The target was phosphoribosyl-ATP pyrophosphatase from Planctomycetota.

Target sequence: MSEPQTVLTRLMATIEDRQANPSEKSYTSQLLAGGVAKIGAKITEEAAEVVEAAGEPGDAGREHLVREAADLVYHLLVMLAHRGSNLAEVEAELAHRFGISGLEEKAAR

Starting minibinder sequence: FTEEEKRRAGREFIEAQIALLEEAKRQGKTAEVALSIVIFSGMLQSTPENRDAADEFENVAFAMYDELKAQRRAGQPPKYSLYEVIEIVKGLL

All structures and binding effects described here were computed, and none was tested by experiment.

The first mutant carried p.Glu58Ala in the binder's third helix, and computed binding went down. Glu58 had formed a salt bridge with target Arg18, hydrogen-bonded to target Ser26 and Thr28, and rested against target Tyr27. Alanine only grazed that tyrosine. A methyl group cannot replace a carboxylate's polar bonds, which probably explained the loss. The starting design remained the incumbent, the best so far and the parent of the next mutant.

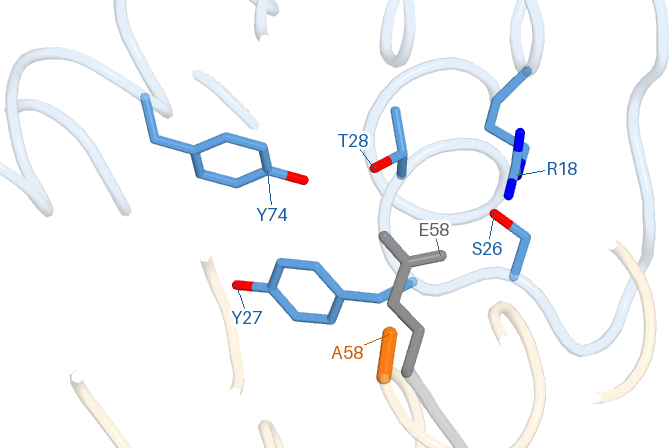
The p.Glu58Ala site, with the old side chain gray, the new one orange, and target Arg18, Ser26, Tyr27 and Thr28 blue. Throughout, dashed lines are the polar contacts of just the one model drawn; the text follows the consensus of the predictions, so the two can differ.

Combining p.Leu44Gln, p.Ser46Gln and p.Tyr65His gave weaker predicted binding. Binder position 44 traded packing against target Val7, Arg10 and Leu11 for a hydrogen bond to that arginine, while His65 lost tyrosine's hydrogen bond to target Asp71. Gln46 preserved the bond to target Arg18, making the other mutations likelier causes.

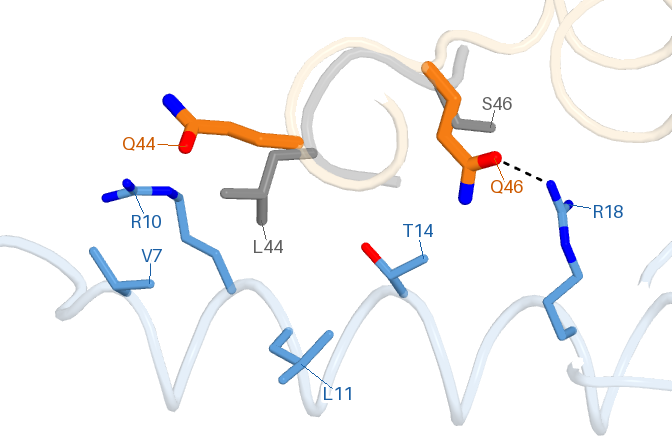
Mutations p.Leu44Gln and p.Ser46Gln beside target Val7, Arg10, Leu11 and Arg18.

A mutant with p.Arg51Trp, p.Asp55Asn and p.Asn59Gln was predicted to destabilize the complex. Trp51 lay against target Asp17 but could not keep arginine's salt bridge to it. Asn55 reduced a salt bridge with target Arg18 to a hydrogen bond, and Gln59 lost the bond to target Gln30. Together, these polar losses may have outweighed tryptophan's added packing.

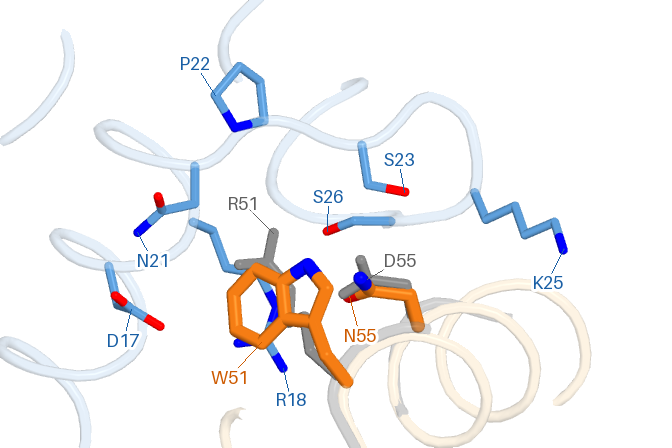
Mutations p.Asp55Asn and p.Arg51Trp with target Asp17, Arg18, Asn21 and Lys25.

The set p.Leu44Met, p.Phe62Gln and p.Arg72Glu was predicted to be tolerated, with binding about unchanged. Met44 lost the packing against target Val7 and Leu11, Gln62 left target Tyr74, and Glu72 gave up salt bridges to target Glu49 and Glu68. A new bridge from binder Arg73 to target Glu45 may have compensated, but the contacts did not fully explain this tolerance. The incumbent was retained.

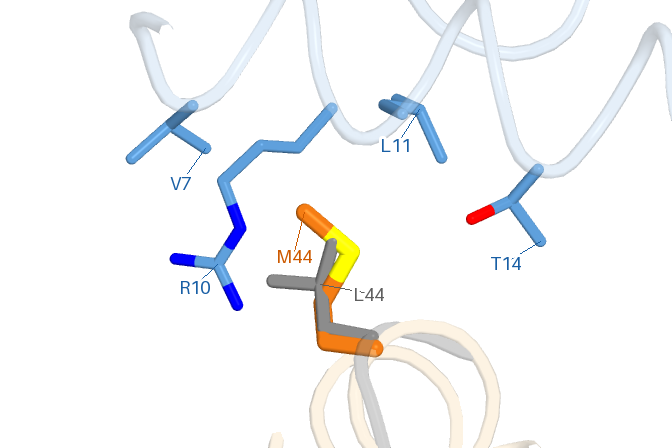
Mutation p.Leu44Met near target Val7, Arg10, Leu11 and Thr14.

With p.Glu58Lys, p.Lys69Arg and p.Arg73Lys, computed binding went down sharply. The complex could not be modeled reliably, so the new contacts were unknown. Placing a positive charge where binder Glu58 had paired with target Arg18 was a plausible cause, although the charge-preserving mutations could also have contributed.

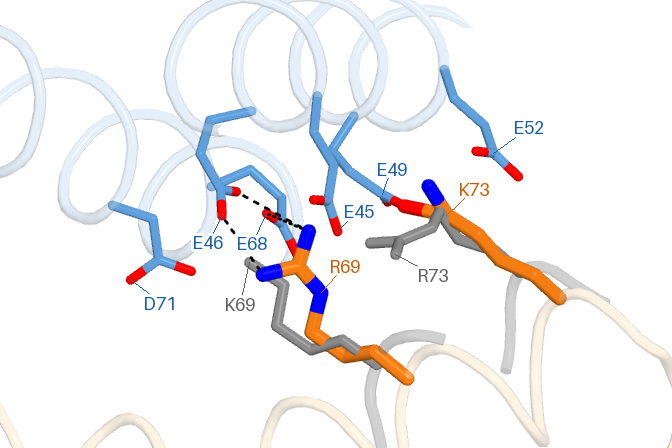
Mutations p.Lys69Arg and p.Arg73Lys with target Glu46, Glu49, Glu68 and Asp71.

In the binder's second helix, p.Met43Leu was predicted to be advantageous. Like methionine, leucine nestled against target Leu11, Thr14 and Tyr74, with a backbone hydrogen bond to the threonine. Its branched, less flexible side chain may have filled this site at a smaller cost in lost motion. Elsewhere, binder Glu56 gained a salt bridge to target Lys25. This mutant became the incumbent.

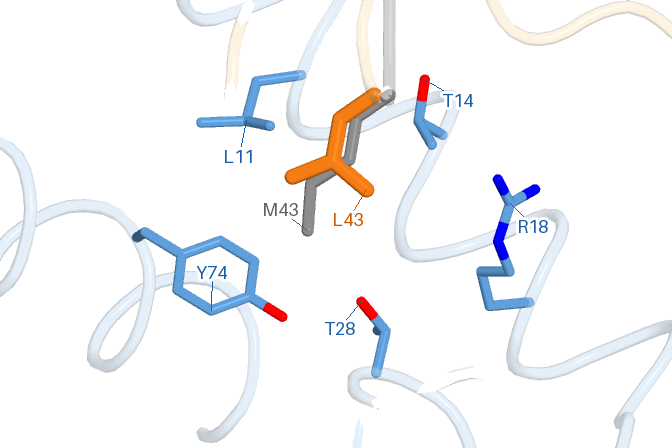
Mutation p.Met43Leu among target Leu11, Thr14 and Tyr74.

Introducing p.Val33Gln brought a predicted loss. Valine had packed against target Arg67, whereas glutamine hardly met it, and the bridge from binder Glu56 to target Lys25 disappeared. Arginine has a hydrocarbon stem beneath its charged tip, which may have suited a compact nonpolar neighbor better.

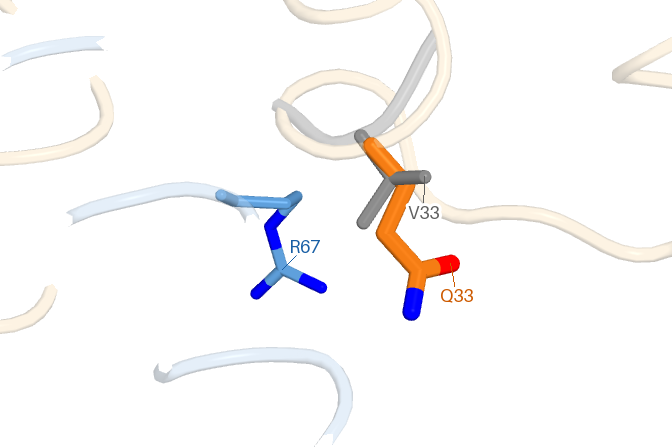
Mutation p.Val33Gln beside target Arg67.

The p.Leu43Ser mutant had weaker predicted binding. Serine kept the backbone hydrogen bond and packing with target Thr14 but no longer reached target Leu11 or Tyr74. New packing elsewhere, including binder Phe40 against target Ala70, apparently failed to repay the missing hydrophobic contact.

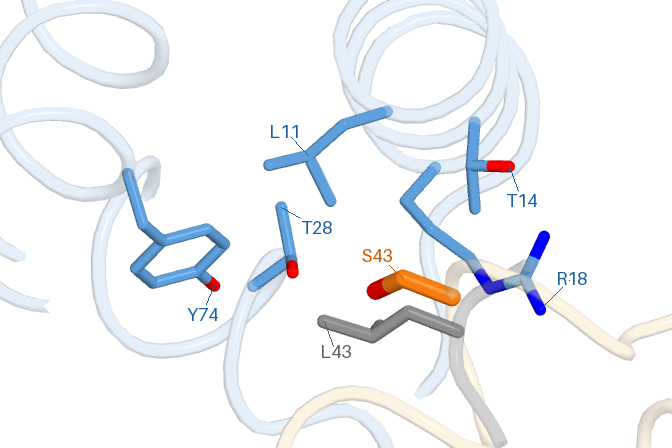
Mutation p.Leu43Ser with target Leu11, Thr14 and Tyr74.

At the same position, p.Leu43Phe was predicted to be damaging. Phenylalanine retained all of leucine's partners, so the local contacts offered no clear explanation. Binder Leu44 shifted from target Leu11 to Val7, and binder Arg51 lost a hydrogen bond to the backbone of target Asn21, suggesting that the larger ring altered how the binder sat.

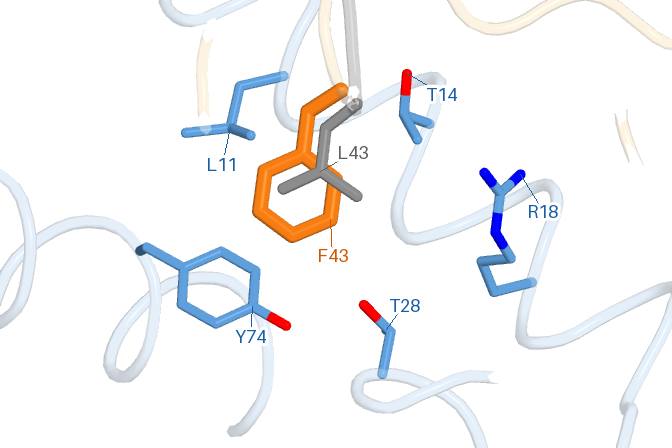
Mutation p.Leu43Phe amid target Leu11, Thr14 and Tyr74.

Together, p.Glu56Lys, p.Asn59Ala and p.Lys69Leu produced a large predicted loss. Lys56 put a like charge beside target Lys25 in place of a salt bridge, and Ala59 could not hydrogen-bond to target Gln30. Leu69 made no lasting contact, whereas lysine had bridged target Glu46, Glu68 and Asp71. Disrupted charge pairing was the likely cause, though no mutation's share could be separated.

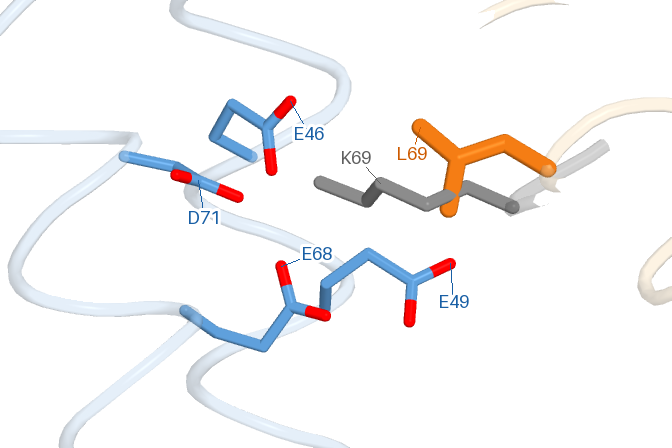
Mutation p.Lys69Leu with target Glu46, Glu49, Glu68 and Asp71.

On its own, p.Arg73Leu was predicted to destabilize the complex greatly. Leucine still touched target Glu49, but arginine's salt bridges to target Glu49 and Glu52 were gone. Because nothing else was mutated, this was good evidence that packing alone could not satisfy the acidic patch.

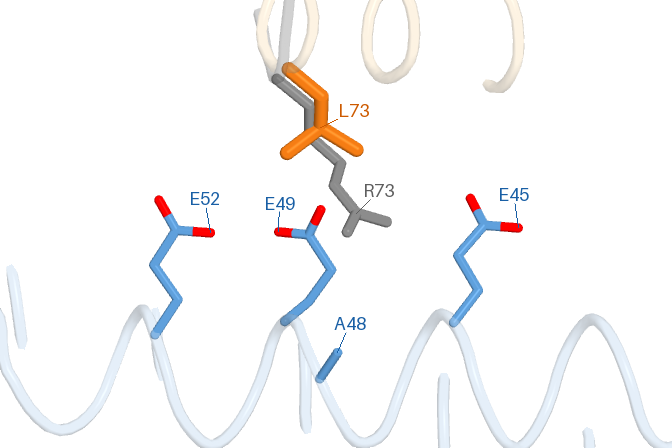
Mutation p.Arg73Leu near target Glu45, Ala48, Glu49 and Glu52.

For p.Arg51Trp, p.Phe62Tyr and p.Arg73Thr, predicted binding was far weaker. No trustworthy bound arrangement emerged. In the incumbent, Arg51 had paired with target Asp17, and Arg73 with target Glu49 and Glu52. Removing those charges offered an explanation consistent with p.Arg73Leu, while the effect of the added hydroxyl at binder position 62 remained unknown.

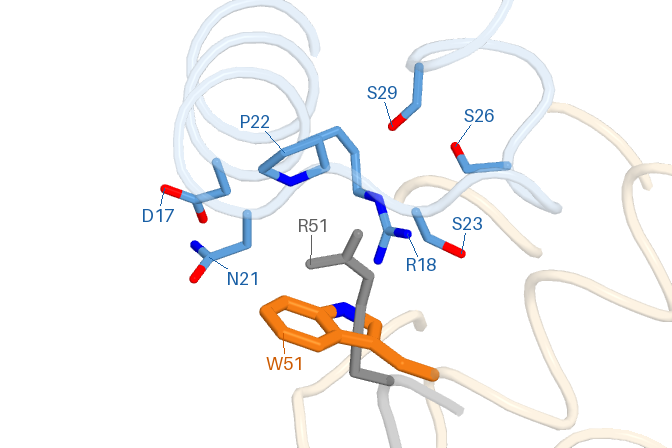
Mutation p.Arg51Trp with target Asp17, Arg18 and Asn21.

The combination p.Leu43Pro, p.Leu44Ala and p.Arg51Met was predicted to be severely damaging. Pro43 retained only packing with target Thr14, Ala44 had no persistent partner, and Met51 lost the salt bridge to target Asp17. Proline also lacks the backbone amide hydrogen that helices use, so it may have distorted the binder's second helix.

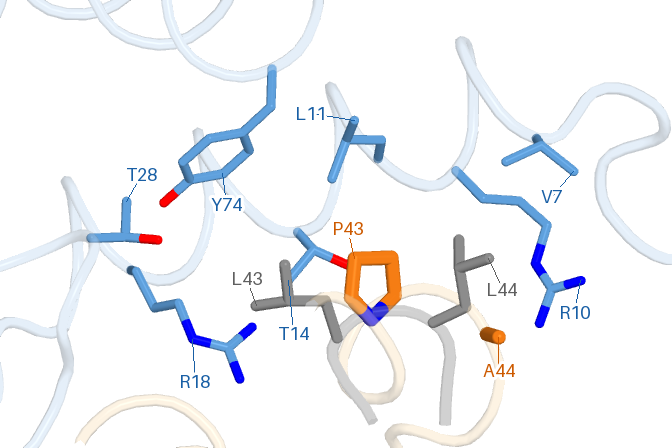
Mutations p.Leu43Pro and p.Leu44Ala beside target Arg10, Leu11, Thr14 and Tyr74.

With p.Phe13Leu, p.Asp55Ser and p.Met64Leu, computed binding went up. Ser55 hydrogen-bonded to target Arg18 in place of aspartate's salt bridge and stayed against target Ser26. Binder Glu56 exchanged its salt bridge with target Lys25 for a hydrogen bond between their backbones. A smaller residue may have fitted this target loop better, but binder positions 13 and 64, which had no steady contact with the target, could have acted through the fold. All three mutations passed into the new incumbent.

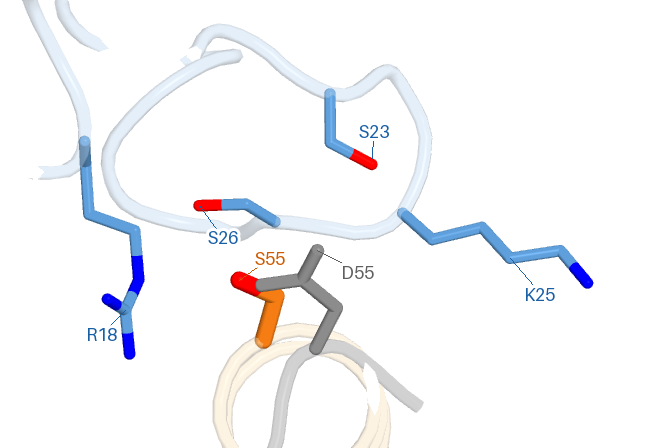
Mutation p.Asp55Ser with target Arg18, Ser23, Lys25 and Ser26.

The p.Leu43Lys mutant showed a large predicted loss. Lysine still reached target Leu11 and Tyr74 but lost the packing on target Thr14, and its charge was probably costly in such nonpolar surroundings. Farther away, binder Glu58 lost hydrogen bonds to target Ser26 and Tyr27, and binder Arg72 lost its bridge to target Glu49.

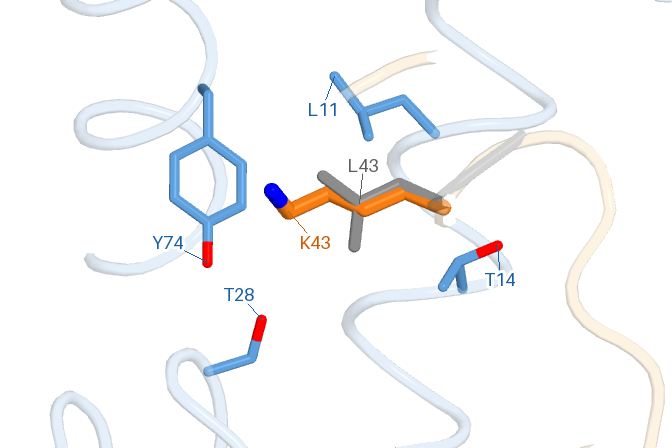
Mutation p.Leu43Lys among target Leu11, Thr14, Thr28 and Tyr74.

In the binder's third helix, p.Asn59Gly was predicted to stabilize the complex. Asparagine had leaned on target Lys25 and Ser26 and hydrogen-bonded to target Gln30, while glycine merely brushed target Lys25 and Tyr27. Binder Glu56 regained its salt bridge to target Lys25 at the expense of their backbone bond. Glycine usually costs helix stability, but removing the side chain may have let the target loop settle more favorably. This mutant became the incumbent.

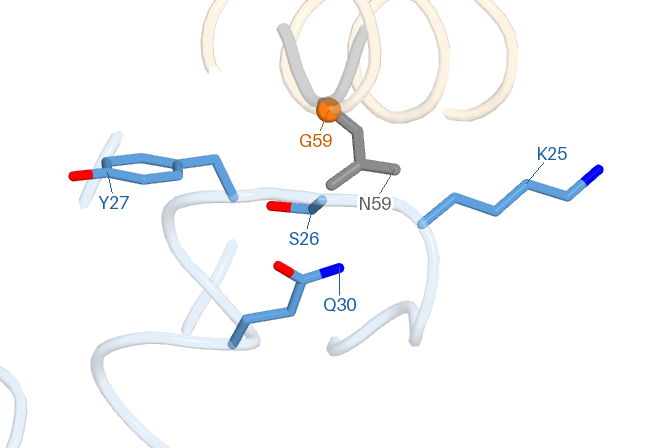
Mutation p.Asn59Gly beside target Lys25, Ser26, Tyr27 and Gln30.

Making p.Val33Thr, p.Glu58Asp and p.Phe62Ile together left predicted binding much weaker. Asp58 kept the salt bridge to target Arg18 but lost the hydrogen bonds to target Ser26, Tyr27 and Thr28, suggesting that reach mattered as well as charge. Thr33 also loosened from target Arg67 and Ile62 lost target Tyr74, so the shorter acid could not take all the blame.

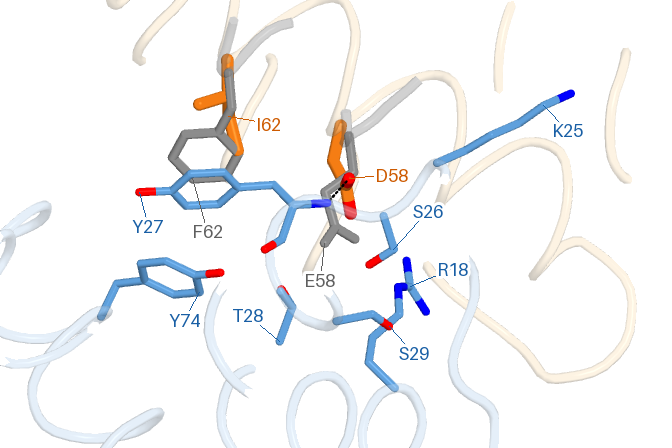
Mutations p.Glu58Asp and p.Phe62Ile with target Arg18, Ser26, Tyr27, Thr28 and Tyr74.

A mutant bearing p.Leu13Phe, p.Ser55Phe and p.Leu64Met sent computed binding down. Phe55 spread across target Arg18, Asn21, Ser23 and Ser26 but lacked serine's hydrogen bond to the arginine. A bulky ring may have suited this polar surface poorly, although restoring the starting residues at binder positions 13 and 64 could also have mattered.

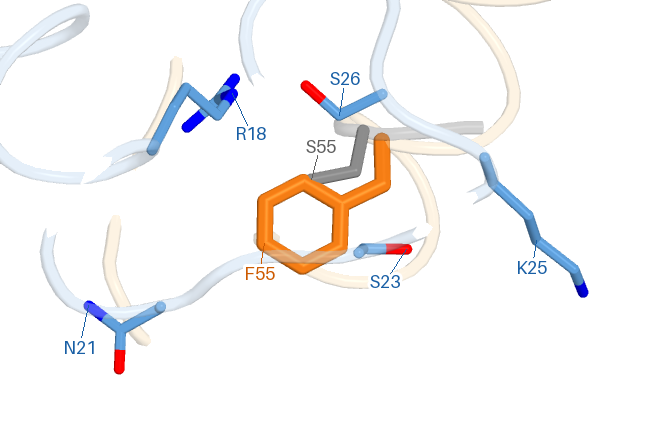
Mutation p.Ser55Phe near target Arg18, Asn21, Ser23 and Ser26.

The best design overall was the incumbent carrying p.Phe13Leu, p.Met43Leu, p.Asp55Ser, p.Asn59Gly and p.Met64Leu. Its predicted binding was far stronger than that of the starting design, and its interface was modeled with confidence.

Final sequence: FTEEEKRRAGRELIEAQIALLEEAKRQGKTAEVALSIVIFSGLLQSTPENRDAASEFEGVAFALYDELKAQRRAGQPPKYSLYEVIEIVKGLL

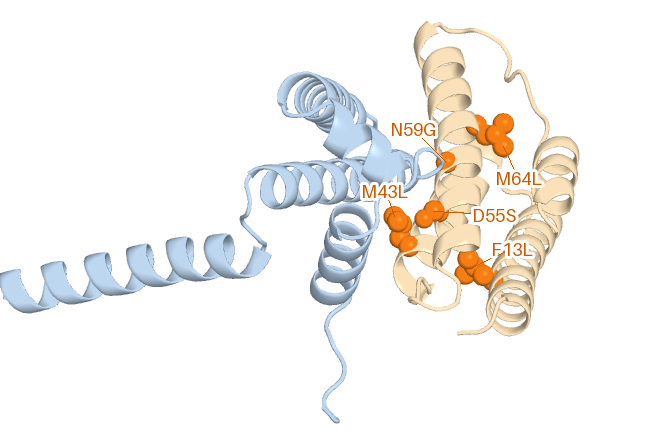
The whole final complex, with the target pale blue, the binder pale orange, and side chains that differ from the start as orange spheres.

Against target Leu11, Thr14 and Tyr74, the predictions favored a medium-sized hydrophobic side chain at binder position 43. Leucine outranked methionine, serine, phenylalanine and especially lysine. Binder Phe40 and Leu44 extended this packing, and valine was preferred to glutamine at binder position 33, beside target Arg67.

Around target Arg18 and the stretch from Lys25 to Thr28, they favored binder Glu58, with both the charge and the length to bond across the site. The best design placed small residues nearby, Ser55 and Gly59, although only the glycine's predicted benefit was isolated.

Opposite target Glu46, Glu49, Glu68 and Asp71, they favored positive charge, most clearly at binder Arg73 and probably at Lys69, with binder Tyr65 adding a hydrogen bond. Binder positions 44, 62 and 72 appeared more forgiving, at least in one combination. The predictions argued chiefly against putting charge or probably proline at binder position 43, shortening Glu58 or reversing its charge, and neutralizing Arg73 or, less certainly, Lys69.